The target is a SWIM type domain-containing protein from the Agaricomycetes fungi, and the chain shown may be just one domain of it.

Target sequence: MCWQECCGNQHRGCPHFVVLYYSGERYDCNSPNCGVSAAHTHTARNCPCPKQYRDRRRVLNIIQEPCDACKEAAFAARVRRR

The site centres on a strand and the loop that follows it. Facing them are the first two helices of a 63-residue minibinder.

Starting binder: SNDKVKEMFAEFFDHVKKIAKKDPGKAKEVLRMNSRRMFSQMSKSHAEMAKEMVKEFAKELFG

Modelled complex:
Amino acid sequence: MCWQECCGNQHRGCPHFVVLYYSGERYDCNSPNCGVSAAHTHTARNCPCPKQYRDRRRVLNIIQEPCDACKEAAFAARVRRR
Amino acid sequence: SNDKVKEMFAEFFDHVKKIAKKDPGKAKEVLRMNSRRMFSQMSKSHAEMAKEMVKEFAKELFG
């Protein structure tokens, strides 16, 4: 399966990696059965070959706080009663 | 403060500048691909502002 590099922040206040951008670095698996590989030559409209990259993470920053989504969830939980 | 959108674009633009020194075609592809994703993840008003930021950056970098 082909891979593409995503660059982002690893959080320590929660388990999440937050993507900032995709760098454009890619790995071609060179499989004719991978729809995003250069080896793929199938032209059928309903070709069943997968057309998705697997993400490969690159850590730009380590952040000690939870991500924004987790902060928002914690705030919403505090506002809710019962 | 929570200005992570500005920080995200600053780091991203720096990355695109580095690519453009070697491969302007790849730099344009990376800029376009990520911009589309970023616009889809923000409010309509923030997306309009971000589109202007990207337009100004592309004009400055690629002419």

The target's strand presents Val19, Leu20, Tyr21 and Tyr22, and its loop continues through Ser23, Gly24, Glu25 and Arg26. Every structure and outcome here is computed from models of the interface, and none is measured. Each candidate is made from the best design so far, the parent, and compared with it. Changes are always in the binder, and target residues are identified as such.

Q: In the first helix, Glu11 only grazes target Leu20, Tyr21, Leu60 and Asn61. His15 rests against target Tyr21 and Ser23 and hydrogen bonds to the latter's backbone. What does Glu11Gln + His15Val do?

A: It gives a poorer predicted binder. Gln11 settles against target Leu20, but Val15 keeps only target Tyr21, and binder Lys26 loses its packing against target Gly24. Valine is short and its side chain cannot hydrogen bond, so a looser hold on the loop may be responsible.

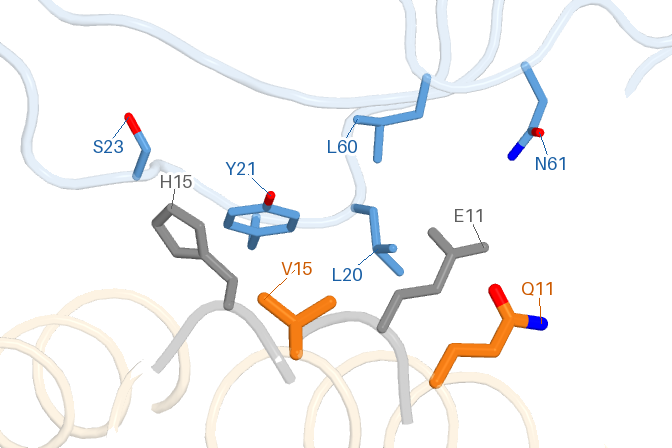
Glu11Gln + His15Val near target Leu20, Tyr21, Ser23, Leu60 and Asn61, with old side chains gray, new ones orange and target residues blue. In every panel, a dashed line is a polar contact in that particular model; the text goes by what most predictions agree on, which may be fewer bonds.

Q: Lys26, in the second helix, lies against target Gly24 and forms a salt bridge with target Glu25. What if it changes along with the lightly engaged Glu11, in Glu11Asp + Lys26Asn?

A: The predicted loss is large, and the binder cannot be placed with confidence. Asparagine has neither lysine's reach nor its charge, which probably matters beside the acidic loop residue.

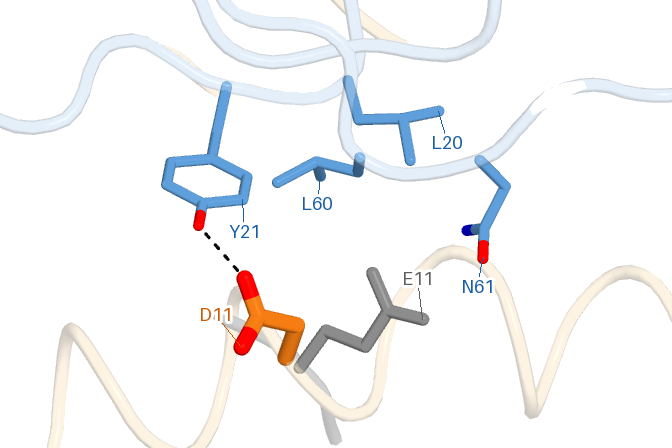
Glu11Asp beside target Leu20, Tyr21, Leu60 and Asn61.

Q: Asn34, in the second helix, sits against target Tyr21 and Tyr22 and hydrogen bonds to the Tyr22 backbone. His15 and Lys26 contact the loop. How does His15Glu + Lys26Arg + Asn34Phe fare?

A: It is a far poorer predicted binder, with no reliable pose. Phenylalanine cannot reproduce an amide's hydrogen bonding, though any of the three changes could be at fault.

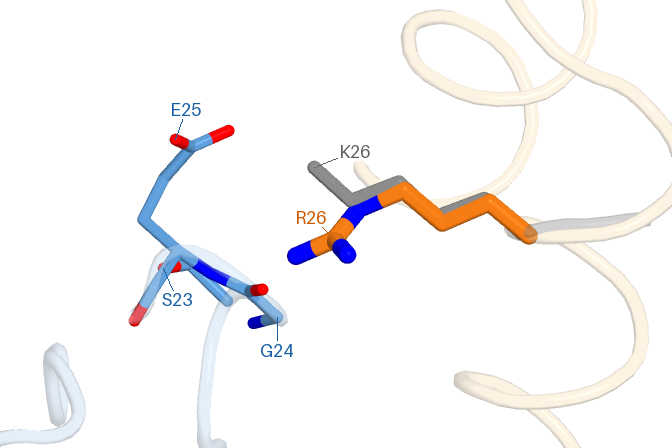
Lys26Arg, overlaid on the parent's pose, with target Ser23, Gly24 and Glu25.

Q: Arg37, a turn beyond Asn34, hydrogen bonds to the backbone of target Leu20 and leans on target Tyr22. Asn2, in the first helix, has no steady partner. What about Asn2His + Asn34Ala + Arg37Lys?

A: This is a predicted loss, and the pose shifts. His2 stays free, Ala34 touches target Tyr21 and Lys37 touches target Leu20, but their hydrogen bonds to the strand are gone. New contacts, including a salt bridge from binder Glu11 to target Arg58, apparently fail to compensate.

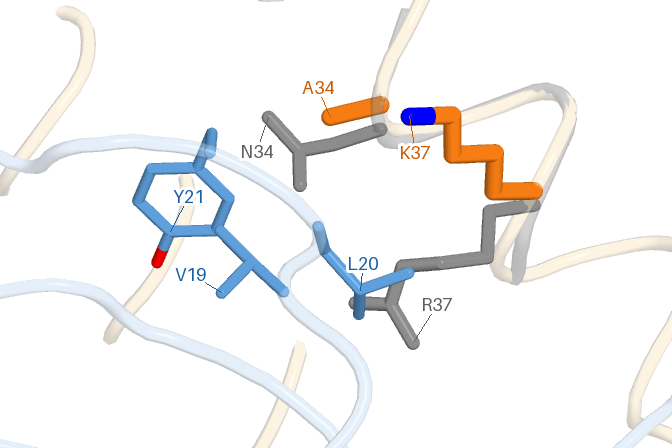
Asn34Ala + Arg37Lys with target Val19, Leu20 and Tyr21, the parent overlaid on the candidate's pose.

Q: Lys26 pairs with target Glu25, and Arg37 bonds to the strand. What follows from Lys26Asp + Arg37Gln?

A: A large predicted loss follows, leaving no trustworthy pose. Aspartate would put like charges together at the loop, while glutamine may be too short to reach the strand.

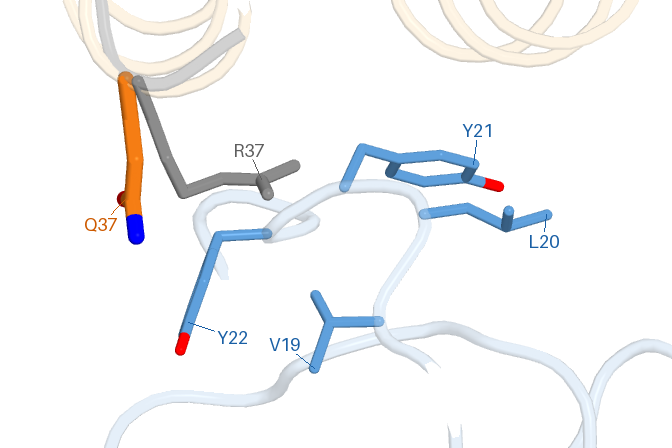
Arg37Gln, overlaid on the parent's pose, with target Val19, Leu20, Tyr21 and Tyr22.

Q: Met33, in the second helix, rests on target Tyr22, while Glu11 skims the surface around target Leu20. How does Glu11Ile + Met33Phe compare?

A: It is a better predicted binder and becomes the parent. Phe33 keeps the contact with target Tyr22, and Ile11 only brushes target Leu20 and Tyr21. The contacts hardly differ, so they explain little. Packing between aromatic rings may help, as may removing a charge beside a nonpolar surface.

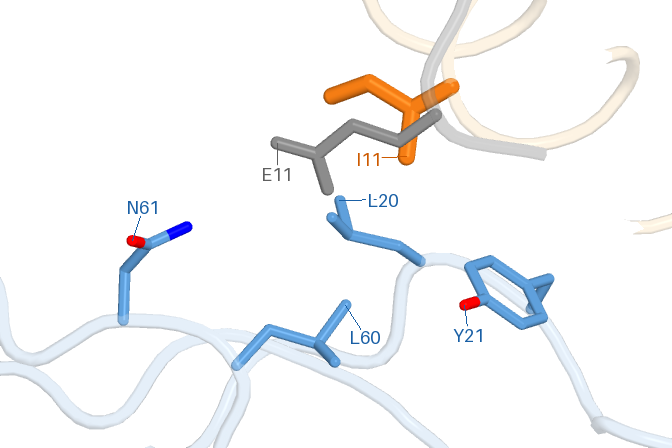
Glu11Ile beside target Leu20, Tyr21, Leu60 and Asn61.

Q: Val30, in the second helix, now lightly touches target Tyr22, Ser23 and Gly24, and Asn34 and Arg37 still bond to the strand. What does Val30Met + Asn34Gln + Arg37Gln bring?

A: It brings a large predicted loss and an uncertain placement. Gln34 retains the amide, but its extra carbon may spoil the geometry, since hydrogen bonds depend on distance and angle. The other changes could matter as much.

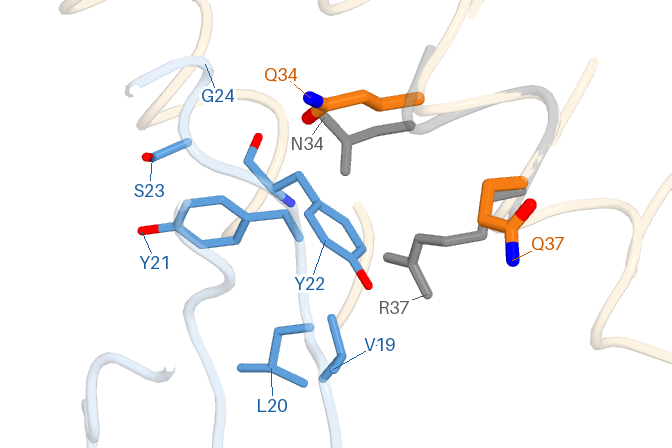
Asn34Gln + Arg37Gln, overlaid on the parent's pose, with target Val19, Leu20, Tyr21 and Tyr22.

Q: Lys18 in the first helix and Lys28 in the second make no lasting contact with the target. What happens with Lys18Arg + Lys28Arg?

A: Predicted binding is essentially unchanged, and the parent stays. Neither arginine finds a steady partner, as one might expect of swaps that preserve charge outside the interface.

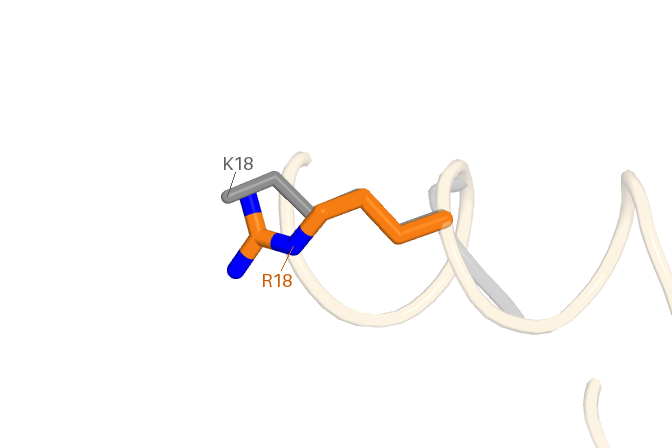
Lys18Arg, with no target residue near enough to draw.

Q: Lys26 reaches target Glu25, and Val30 sits lightly against the start of the same loop. Where does Lys26Glu + Val30Ile lead?

A: It leads to a much poorer predicted binder without a dependable pose. Turning an attraction into a repulsion is a plausible cause, although the added bulk of Ile30 cannot be ruled out.

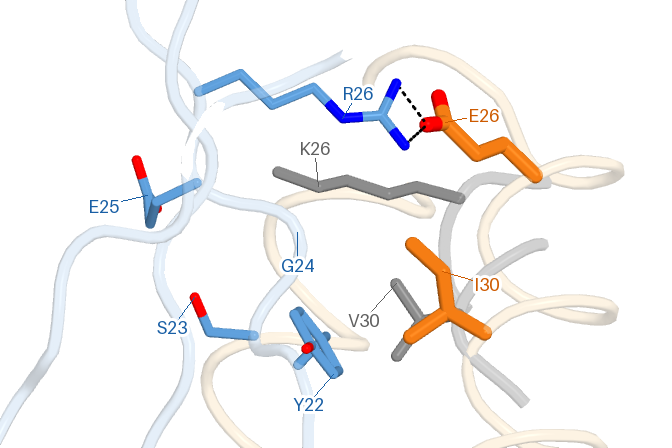
Lys26Glu + Val30Ile with target Tyr22, Ser23, Gly24, Glu25 and Arg26.

Q: Lys4, early in the first helix, forms a salt bridge with target Asp68. Asn34 bonds to target Tyr22. What should we expect of Lys4His + Asn34Val?

A: The result is a large predicted loss, with the pose unresolved. Valine is close to asparagine in size but offers the backbone no polar group, and a mostly neutral histidine would probably weaken the salt bridge.

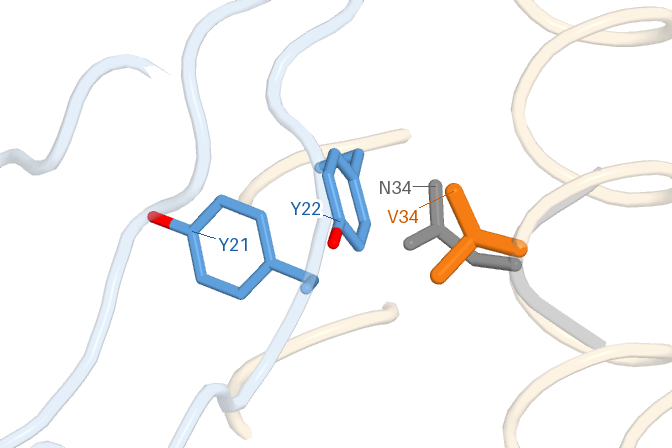
Asn34Val, overlaid on the parent's pose, with target Tyr21 and Tyr22.

Q: Take the same bridge to target Asp68, together with Arg37's bond to target Leu20. How does Lys4Ile + Arg37Gln turn out?

A: The candidate is a far poorer predicted binder. Ile4 has no steady contact, and Gln37 merely grazes target Tyr22. This fits the idea that glutamine cannot span the distance arginine covers, but both positions lose interactions at once.

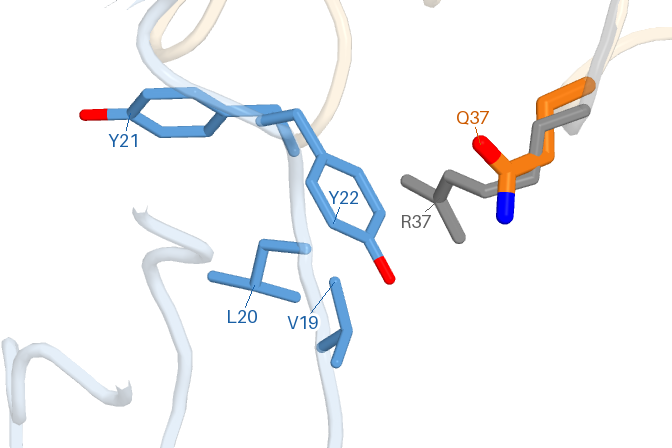
Arg37Gln beside target Val19, Leu20, Tyr21 and Tyr22.

Q: Glu29, in the second helix, forms a salt bridge with target Arg26, while Arg37 holds the strand. What is the effect of Glu29Asp + Arg37Gln?

A: It is a predicted loss. Neither new residue keeps a steady contact. Aspartate carries the same charge as glutamate, so the missing bridge suggests a problem of reach, which Gln37 seems to share.

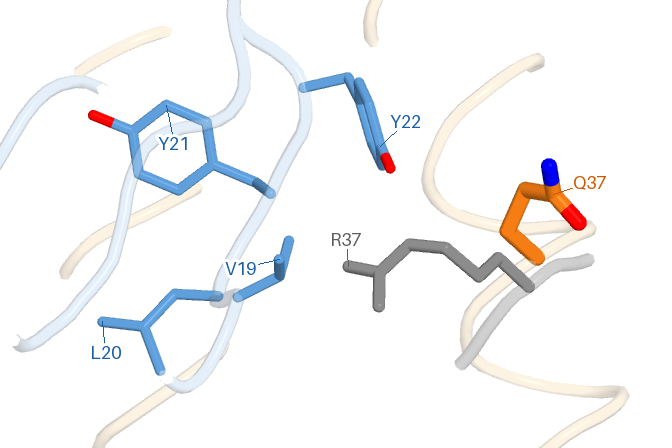
Arg37Gln with target Val19, Leu20, Tyr21 and Tyr22.

Q: Lys4 and Glu29 pair with target Asp68 and Arg26 respectively, and Phe33 lies on target Tyr22. What comes of Lys4Gly + Glu29Leu + Phe33Val?

A: The predicted loss is large, and no clear pose emerges. The charges for both bridges disappear, valine offers the tyrosine less surface, and glycine tends to loosen helices. Any of these might contribute.

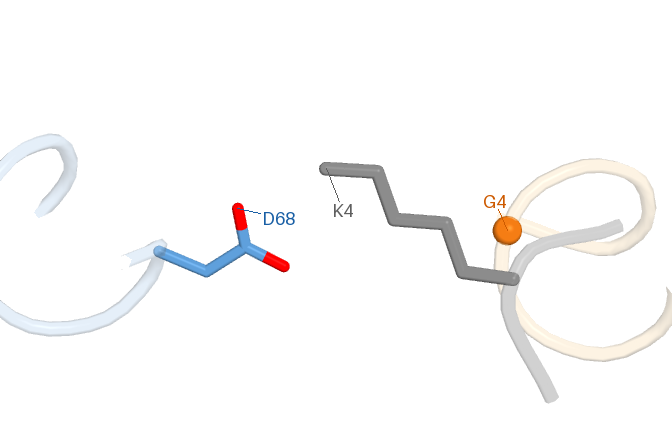
Lys4Gly beside target Asp68.

Q: Along the first helix, Phe12 touches target Tyr21, His15 touches that tyrosine and bonds to target Ser23, and Ile19 brushes the same serine. What does Phe12Pro + His15Phe + Ile19Leu do?

A: It yields a predicted gain, and this candidate becomes the parent. Pro12 meets target Tyr21, Phe15 lies against target Tyr21 and Ser23 without the hydrogen bond, and Leu19 still only brushes the serine. Binder Ile11 now presses on target Tyr21, while binder Met38 leaves it and Lys4 loses its bridge to target Asp68. Better nonpolar packing around the tyrosine may outweigh those losses. Proline usually strains a helix, and we cannot tell whether it helps here or is simply tolerated.

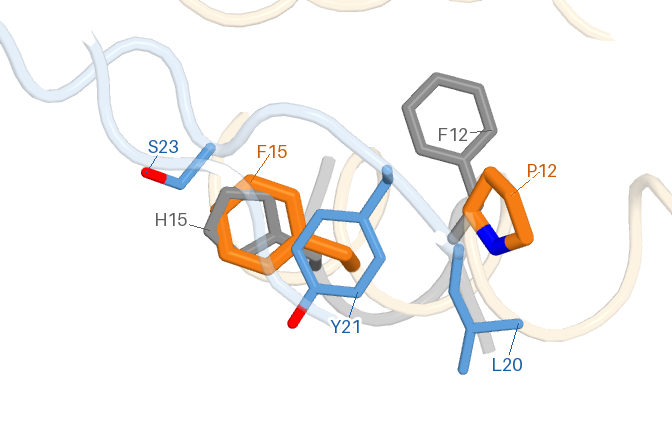
Phe12Pro + His15Phe with target Leu20, Tyr21 and Ser23.

Q: Leu19 makes only glancing contact with target Ser23, and Asn34 remains bonded to the backbone of target Tyr22. How about Leu19Ala + Asn34Leu?

A: This is a much poorer predicted binder, whose position is uncertain. Leucine roughly mimics asparagine's shape without its polarity, which points to the hydrogen bond, though Ala19 is not tested separately.

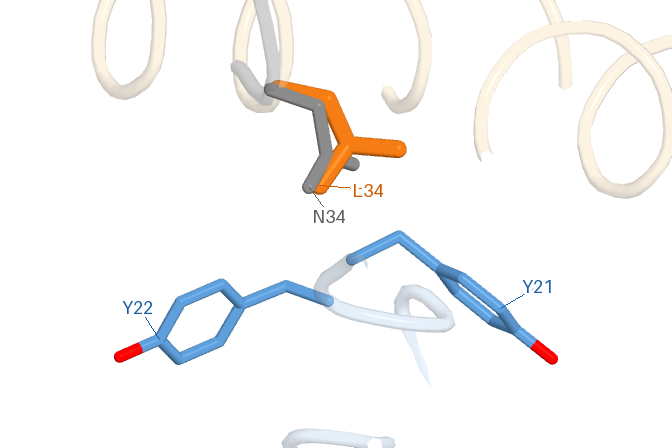
Asn34Leu, overlaid on the parent's pose, with target Tyr21 and Tyr22.

Q: Phe15 covers target Tyr21 and Ser23, while Phe33 and Arg37 both meet target Tyr22. What results from Phe15Arg + Phe33Gly + Arg37Gly?

A: A large predicted loss results, with no credible pose. The glycines remove side chains from around target Tyr22 and may destabilize the second helix, while Arg15 brings a charge to a spot that seems to suit a neutral ring.

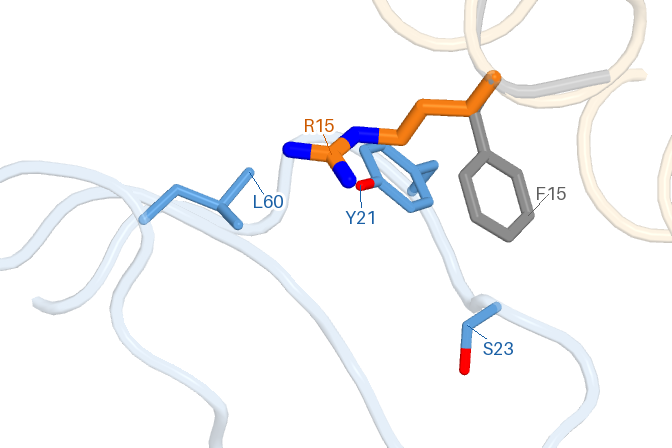
Phe15Arg, overlaid on the parent's pose, with target Tyr21, Ser23 and Leu60.

Q: Lys26 contacts target Gly24 and Glu25, and Asn34 nestles against target Tyr21 and Tyr22. How does Lys26Leu + Asn34Trp do?

A: It is a far poorer predicted binder and cannot be reliably positioned. Leucine cannot form the salt bridge, and tryptophan is probably too bulky to sit where asparagine approaches the backbone.

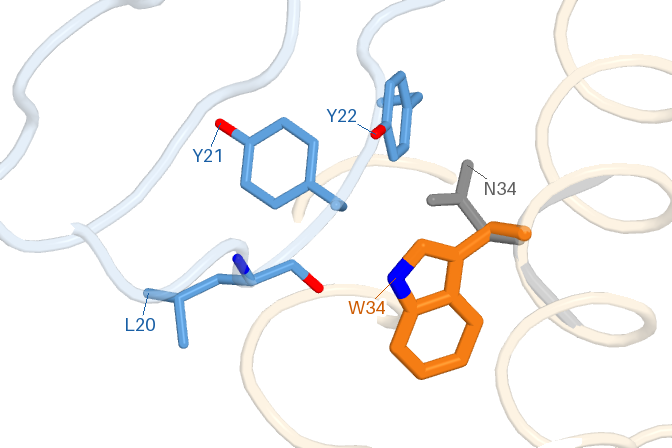
Asn34Trp, overlaid on the parent's pose, with target Leu20, Tyr21 and Tyr22.

Q: Ile11 now rests on target Leu20 and Tyr21, while Asn34 and Arg37 bond to that strand's backbone. What about Ile11Val + Asn34Asp + Arg37Asn?

A: We get a large predicted loss and no settled pose. Aspartate matches asparagine's size, but its charged side chain cannot donate a hydrogen bond, which may be what position 34 requires. The other two changes shorten side chains that were in contact.

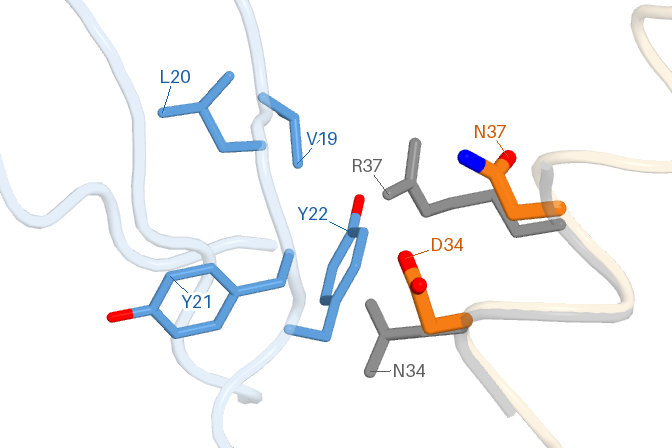
Asn34Asp + Arg37Asn, overlaid on the parent's pose, with target Val19, Leu20, Tyr21 and Tyr22.

Q: With Lys26 bridging to target Glu25 and Arg37 bonded to target Leu20, what does Lys26Arg + Arg37Glu produce?

A: It produces a large predicted loss and a shifted pose. Binder Arg26 hydrogen bonds to target Gln4, Tyr53 and the Gly24 backbone, but lacks the salt bridge and sits close to the target's own positive Arg26. Glu37 touches target Val19 and Tyr22 without bonding to the backbone, and Ile11 leaves target Leu20. The new bonds apparently do not offset the lost contacts and the repulsion.

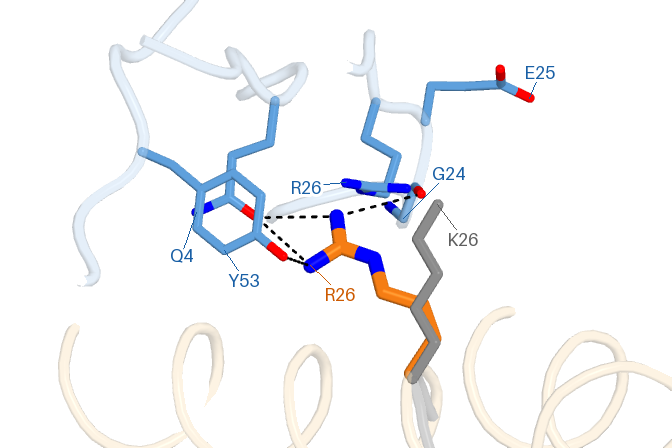
Lys26Arg with target Gln4, Gly24, Glu25, Arg26 and Tyr53, the parent overlaid on the candidate's pose.

The best design overall carries Glu11Ile + Phe12Pro + His15Phe + Ile19Leu + Met33Phe. It is a far better predicted binder than the starting design, and its interface is modelled with confidence.

Final binder: SNDKVKEMFAIPFDFVKKLAKKDPGKAKEVLRFNSRRMFSQMSKSHAEMAKEMVKEFAKELFG

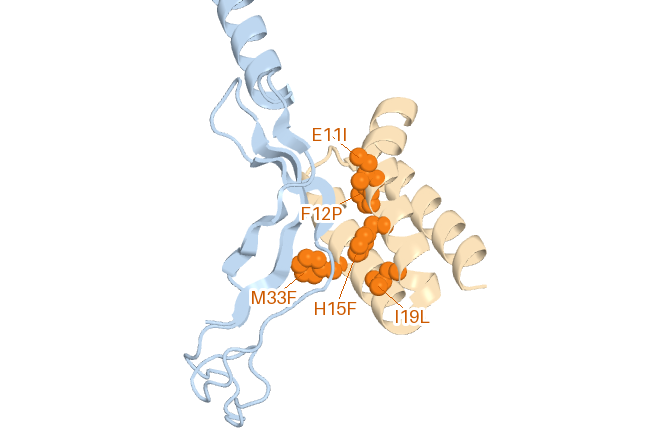
The whole final complex, with the target pale blue, the binder pale orange and side chains that differ from the start as orange spheres.

What, then, does this target want? The predictions favor nonpolar and aromatic side chains around its strand: Ile11 on target Leu20 and Tyr21, Pro12 on target Tyr21, Phe15 on target Tyr21 and Ser23, and Phe33 on target Tyr22, with Val30 against target Ser23 in the loop. The gains come from grouped changes, so no single residue earns the credit.

They also favor precisely placed polar groups: the small amide of Asn34 at the backbone of target Tyr22, the long Arg37 at the backbone of target Leu20, and Lys26 beside target Glu25. Every candidate that alters one of these is a poorer predicted binder, even with a close chemical relative, though always alongside other changes. By contrast, the Lys4 salt bridge and the His15 hydrogen bond can be lost within a predicted gain. The models argue against acidic residues at binder positions 26, 34 and 37, against shrinking the rings at 15 and 33, and against trading hydrogen bonds to the strand for nonpolar bulk.